Reading a Binder Interface on a YCII-Related Protein

The target is a YCII-related domain-containing protein from Actinomycetes, possibly one domain of a longer chain.

Target sequence: MRMAYFAVQYVYSSDAELVARVRPEHRVYLRSLVEAGSLKASGPYVGADRDSALLIFSADNVDQVRALVADDPMSVNDVLDSLTITEWNPLLGVFAS

Starting minibinder, 81 residues: SEENLSPEDREKVRLQRELLRILPPIMAYFRARKREFKALARANGGLTPEERAQAEREDAIAALIARIGDKLLDALEPPSQ

In silico complex, binder last:
């Protein structure tokens, strides 16, 4: 079964204090996903109107990504205003094989 | 680079990495507990005073563990995120 890539976008709560309280656990969680190979890239958008981020996952299917995102401390602590998951086909660049 | 560290500093880095590897399962346990308390609150229209006290104690422990993990990352992966 071939792995697929997924672009996940978070928009964080405007309650910056709440987001800041969750960020330490979130950071450790994401690092563990990088170690496991399921998270390939993660970072905040620069200059966006809202505090938001892009995460690039590698997984067998979208349901695996949904499970990983559901276990993110940001999801568990209800600090995401919005969440999208879109399968992404990297045709060119460092992710292309 | 690890090869340029003293033997003592190399061992420190090794222990820090090992600790950082075991923290995620511990943090996952407390996330699961938080979900359980949320489910209890939904089912019962709130938590009992005893349940709330336990949830608060567990949240405090989880927050400390998360801070430790964050500081380990700072030590091993200087902040750019």
């Amino acid at each position: 079964m071939r792995m697929a890539y997924f672009a996940v976008q978070y928009v964080y709560s405007s309650d910056a204090e709440l987001v800041a309280r969750v960020r330490p656990e979130h950071r450790v969680y994401l690092r563990s996903l990088v170690e496991a190979g399921s998270l390939k890239a993660s970072g905040p958008y620069v200059g966006a109107d809202r505090d938001s981020a892009l995460l690039i996952f590698s997984a067998d299917n979208v349901d695996q990504v949904r499970a990983l995102v559901a276990d993110d401390p940001m999801s568990v602590n209800d600090v995401l205003d919005s969440l999208t998951i879109t399968e992404w086909n990297p045709l060119l660049g460092v992710f292309a094989s | 680079s690890e090869e340029n560290l003293s033997p003592e500093d190399r061992e420190k880095v090794r222990l820090q990495r090992e600790l950082l590897r075991i923290l995620p399962p511990i943090m996952a346990y407390f996330r699961a507990r938080k979900r359980e308390f949320k489910a209890l609150a939904r089912a019962n229209g709130g938590l009992t005073p005893e349940e709330r006290a336990q949830a608060e104690r567990e949240d405090a422990i989880a927050a400390l563990i998360a801070r430790i993990g964050d500081k380990l990352l700072d030590a091993l992966e200087p902040p750019s995120q």

The target's site comprises helical residues from Arg21 to Glu35 and from Ala70 to Asn77, plus Asp78 in a loop. Two binder helices face it. All structures and outcomes here are model predictions, not experimental results. Every substitution is in the binder, and each design is made from and compared with the baseline, the best design so far.

1. Would L20R with R35E give a better predicted binder? Result: No, a far worse one, with no reliable pose. On the binder's first helix, Leu20 grazes target Val28, while Arg35 hydrogen-bonds to the backbone of target Ala70 and forms a salt bridge with target Asp71. Glutamate there would plausibly repel Asp71, though L20R may contribute too.

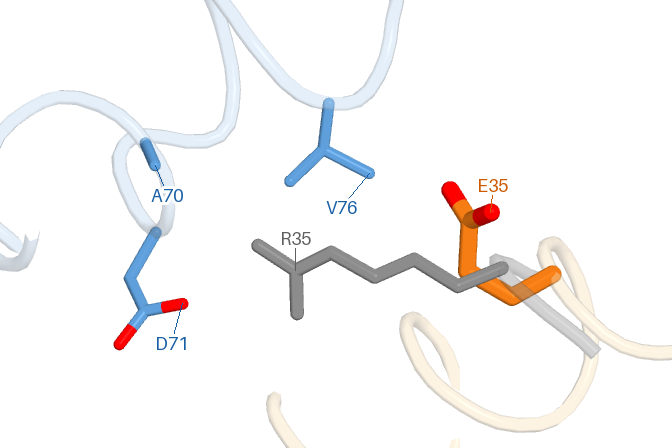
R35E beside target Ala70, Asp71 and Val76, with the old side chain gray, the new one orange and target residues blue. Only one of the repeated predictions is pictured each time, with dashes for its possible hydrogen bonds; the text follows the consensus of the predictions, so the two can differ.

2. Is R35M with L73H a predicted upgrade for binding? Result: No, a large downgrade, again without a dependable pose. Methionine cannot supply binder Arg35's salt bridge. On the second helix, polar histidine replaces a leucine that rests against target Arg27, Val28 and Arg31. Either change could be responsible.

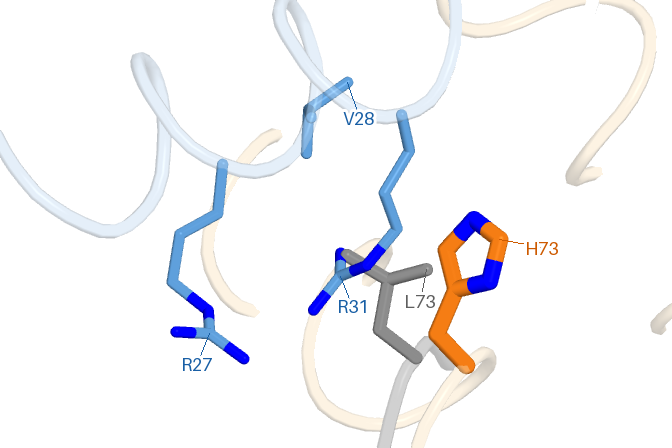
L73H with target Arg27, Val28 and Arg31.

3. Is the target expected to be bound less tightly after R35W and E77D? Result: Yes, less tightly. Binder Trp35 lies against target Val76 but gives up arginine's polar links, and binder Arg31 loses its salt bridge to target Asp71. Binder Asp77, in a loop, keeps glutamate's bridge to target Arg31. Losing the charge pairs with Asp71 is the likelier cause.

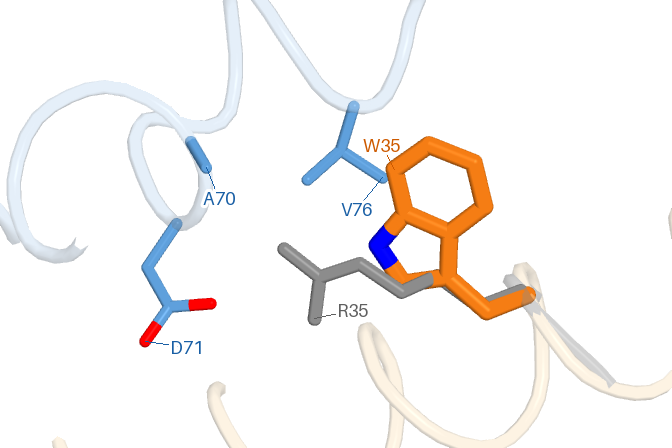
R35W with target Ala70, Asp71 and Val76.

4. Does the Q16R variant bind more tightly in the model? Result: Yes, more tightly. Binder Gln16, on the first helix, has no lasting contact; arginine reaches target Glu35 to form a salt bridge, despite nearing the positive target Arg31. Binder Leu20 gains packing on both residues, while some packing elsewhere is lost. The added contacts around Glu35 may explain the gain. Q16R enters the baseline.

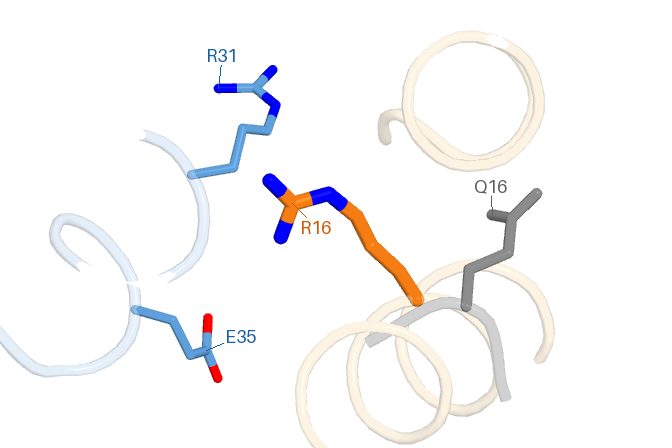
Q16R near target Arg31 and Glu35, with the old binder laid onto the new pose.

5. Would P24Y with D74N make a better binder, as predicted? Result: No, a worse one. Binder Tyr24 keeps proline's contact with target Ser32 and adds target Tyr29. Binder Asn74 trades aspartate's salt bridge to target Arg27 for a hydrogen bond to target Arg31. The binder's bridges to target Glu35 and Glu25 also disappear, and the extra packing apparently cannot compensate.

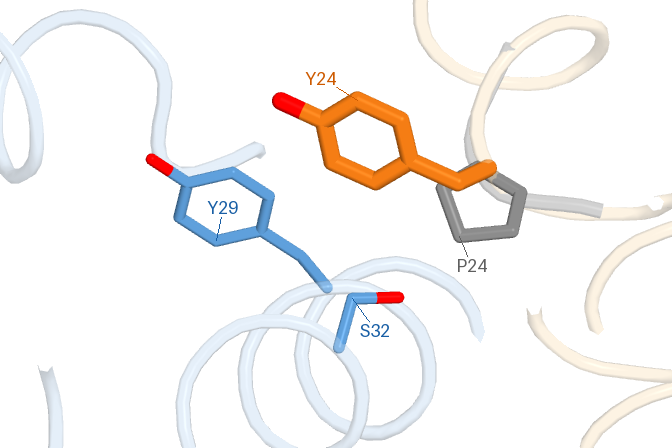
P24Y with target Tyr29 and Ser32.

6. Is L64E an upgrade in computed binding? Result: No, a sideways move, and the baseline stays. Neither side chain at this second-helix position holds a contact with the target. Binder Arg16 and Leu20 lose touch with target Glu35 at no evident cost, a caution against resting an explanation on one modelled contact.

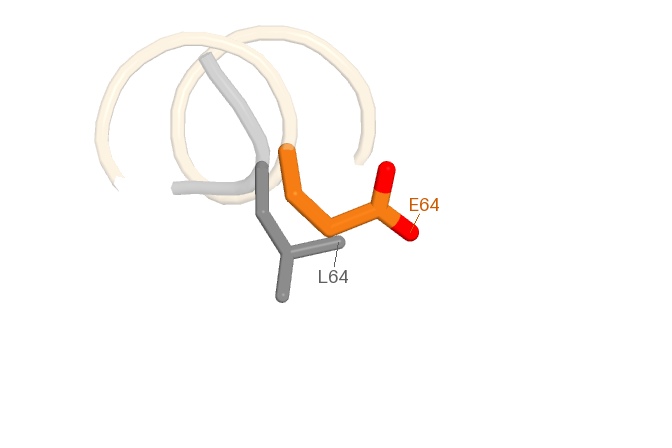
L64E, with no target residue close enough to draw.

7. Will predicted binding be looser after R31W and L73P? Result: Yes, much looser. Binder Arg31, on the first helix, bridges target Glu25 and Asp71 and hydrogen-bonds to Asp71's backbone. Tryptophan packs broadly and hydrogen-bonds to Glu25 but abandons Asp71. Binder Pro73 loses leucine's contact with target Val28, and the pose shifts. Both lost charge and a proline-distorted helix are plausible causes.

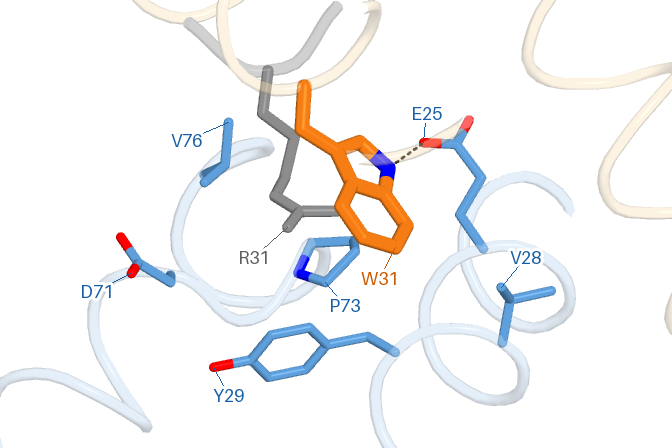
R31W with target Glu25, Val28, Tyr29, Asp71, Pro73 and Val76.

8. Does the variant with G69L and E77Q have tighter modelled binding? Result: No, binding is weaker. On the second helix, binder Leu69 packs against target Val28, which glycine only brushes. Binder Gln77 loses glutamate's faint contact with target Arg31, and binder Arg16's bridge to target Glu35 lapses. These changes do not clearly explain the decline.

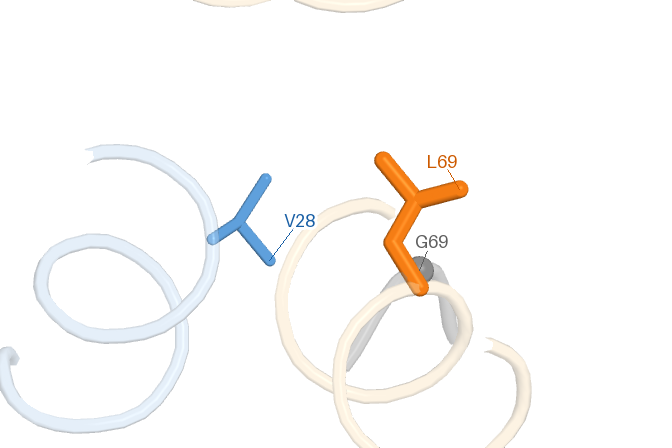
G69L with target Val28.

9. Would A63R with D70N yield a better predicted binder? Result: Yes, a better one. Both sit on the second helix. Binder Arg63 packs against target Arg21 despite their like charges, where alanine has no regular contact. Binder Asn70 surrenders aspartate's salt bridge to target Arg27 but still packs there, and hydrogen-bonds to target Arg31 and the backbone of target Pro24. An amide can donate to a backbone carbonyl as a carboxylate cannot, which may help, though neither substitution is isolated. Both join the baseline.

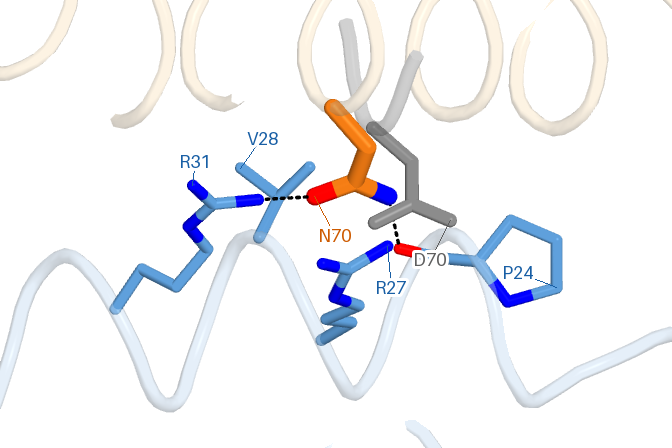
D70N with target Pro24, Arg27, Val28 and Arg31.

10. Is R67K with N70G an expected upgrade for binding? Result: No, a large downgrade. Binder Lys67 packs on target Pro24 as arginine does. Binder Gly70 retains only a backbone hydrogen bond to target Arg31, losing asparagine's other contacts. Glycine also tends to destabilize helices, making it the stronger suspect.

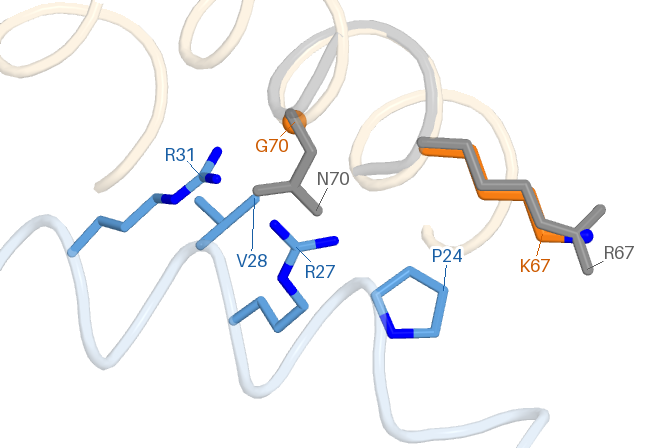
N70G and R67K with target Pro24, Arg27, Val28 and Arg31.

11. Will the target be held less tightly in the model after R67K and E77K? Result: No, about equally tightly, and the baseline stays. Binder Lys67 again preserves the packing on target Pro24. Binder Lys77 drops glutamate's salt bridge to target Arg31, and binder Asp74 loses its bridge to target Arg27. R67K appears tolerated, which points to N70G in the previous design.

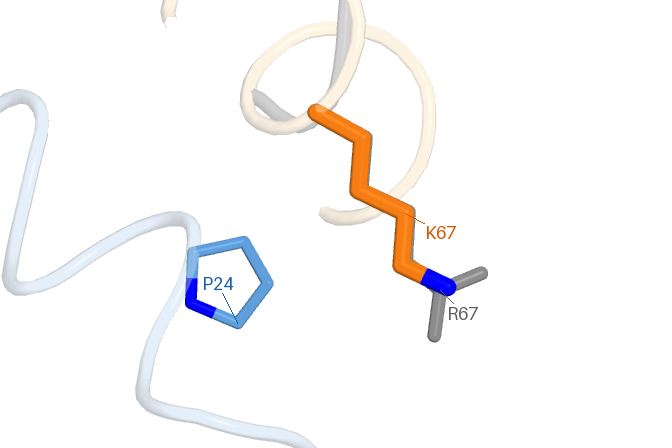
R67K with target Pro24.

12. Is the variant with R17E and K38P predicted to bind more tightly? Result: No, binding is far weaker. On the first helix, binder Arg17 skims target Glu35, while binder Lys38 bridges target Asp78 and hydrogen-bonds to the backbone of target Val76. Neither replacement keeps a contact. Both remove positive charge near an acid, and proline may also disturb the helix.

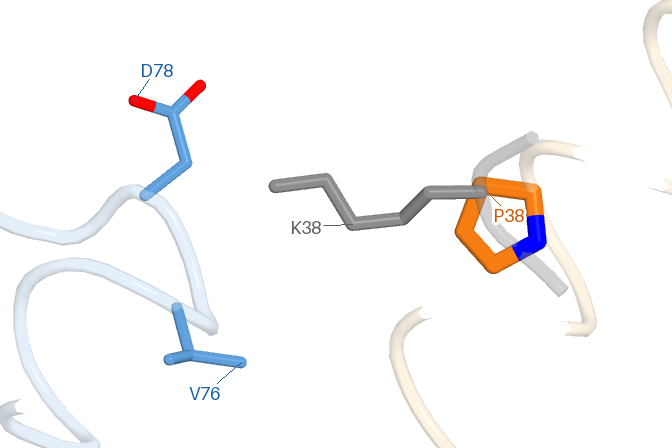
K38P with target Val76 and Asp78.

13. Would M27N with L73E give a better computed binder? Result: No, a far worse one. Binder Asn27 touches target Val28 instead of methionine's partner, target Glu25. Binder Glu73 keeps leucine's packing on target Arg31 and adds a salt bridge, but binder Leu20 and Asn70 lose contacts with that arginine. Polar groups may be costly where nonpolar side chains cover the target's helix.

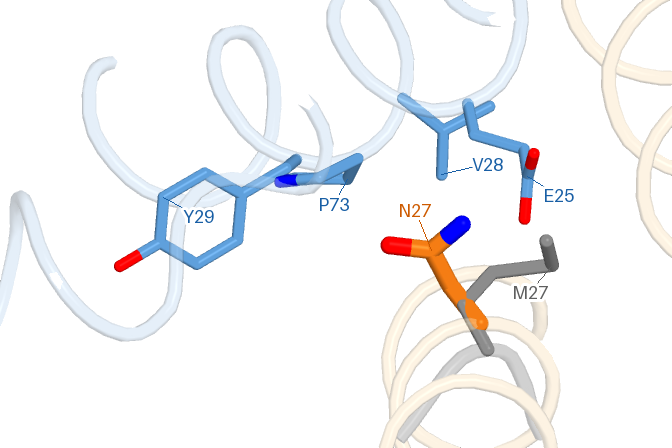
M27N with target Glu25, Val28, Tyr29 and Pro73.

14. Is N70W with E77D an upgrade in predicted binding? Result: No, a large downgrade, leaving no trustworthy pose. Binder Asn70 fits among target Pro24, Arg27 and Arg31, where tryptophan is probably too bulky. E77D shortens the binder's loop partner for target Arg31, but an earlier design keeps a pose with it, so suspicion falls on N70W.

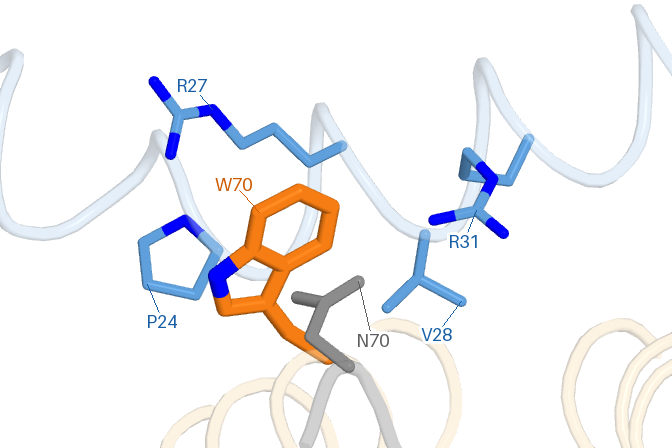
N70W with target Pro24, Arg27, Val28 and Arg31.

15. Will modelled binding be less tight after R31Q and N70D? Result: Yes, far less tight. Binder Gln31 keeps the hydrogen bond to target Asp71's backbone but loses arginine's salt bridge and its packing on target Tyr29, Asp71 and Pro73. Binder Asp70 bridges target Arg27 and Arg31 but loses the hydrogen bond to target Pro24. Aspartate serves in earlier baselines, so R31Q probably matters, though both may contribute.

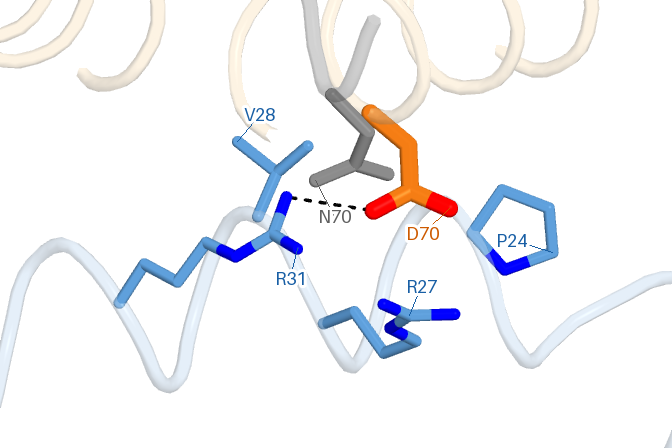
N70D with target Pro24, Arg27, Val28 and Arg31.

16. Does the variant with P24S and E77T bind more tightly by prediction? Result: Yes, more tightly. Binder Ser24 touches target Ser32 more lightly than proline does, and binder Thr77 gives up the salt bridge to target Arg31. Meanwhile, binder Arg17 gains packing on target Glu35, and binder Leu20 on target Ser32. Removing proline may let the first helix settle, but the credit cannot be divided. Both substitutions enter the baseline.

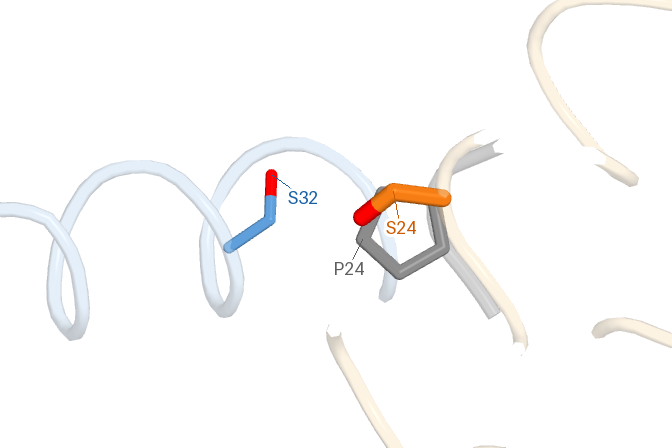
P24S with target Ser32.

17. Would N70G give a better predicted binder? Result: No, a worse one. Binder Gly70 merely grazes target Val28, losing asparagine's packing on target Arg27 and hydrogen bonds to target Pro24 and Arg31. Made alone, this substitution shows that the model prefers asparagine, probably for those contacts and for helix stability.

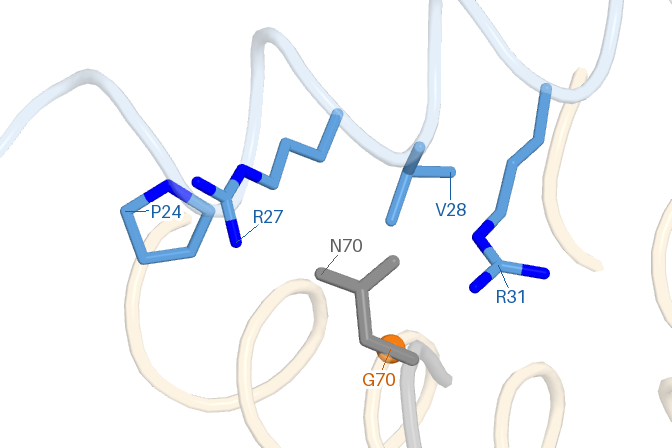
N70G with target Pro24, Arg27, Val28 and Arg31.

18. Is R16W with L23F a computed upgrade for binding? Result: No, a large downgrade. Binder Trp16 packs on target Glu35 instead of forming a salt bridge. Binder Phe23, though larger than leucine, makes less contact with target Val28. Lost charge and poorer fit could both contribute.

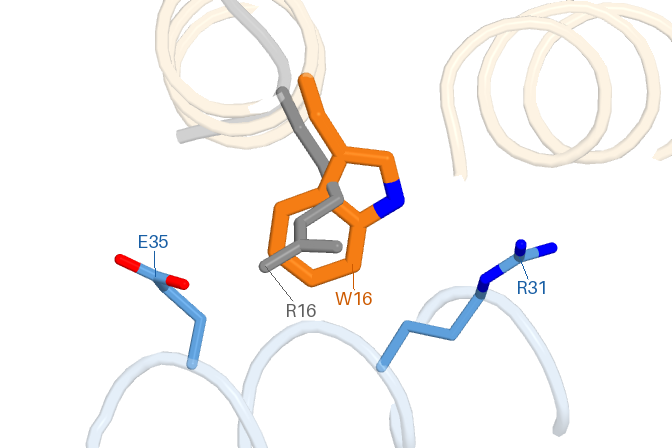
R16W with target Arg31 and Glu35.

The best design overall is design 16, carrying Q16R, P24S, A63R, D70N and E77T. It is predicted to bind far better than the start, with a confidently modelled interface.

Final sequence: SEENLSPEDREKVRLRRELLRILSPIMAYFRARKREFKALARANGGLTPEERAQAEREDAIARLIARIGNKLLDALTPPSQ

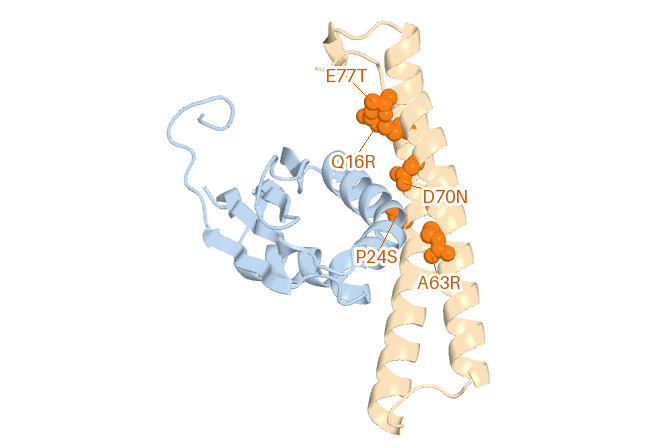
The final complex, with the target pale blue, the binder pale orange and side chains that differ from the start as orange spheres.

The predictions favor long, positive side chains along the binder's first helix: Arg31 and Arg35 for target Asp71, Lys38 for target Asp78, and Arg16 and Arg17 for target Glu35. Between them, they favor flexible nonpolar residues, with binder Leu20, Leu23 and Met27 covering the target's helix from Glu25 to Glu35.

On the second helix, they favor binder Asn70 for hydrogen bonds to target Pro24 and Arg31, alongside binder Leu73 for packing and Asp74 to pair with target Arg27 and Arg31. Binder positions 64, 67 and 77 appear more forgiving. The models argue against stripping the first helix's positive charges, introducing helical prolines, making positions 27 and 73 polar, adding aromatic bulk at the interface, or putting glycine at position 70. Most of these preferences are inferred from paired substitutions; only arginine over glutamine at 16, asparagine over glycine at 70 and the tolerance at 64 are tested alone.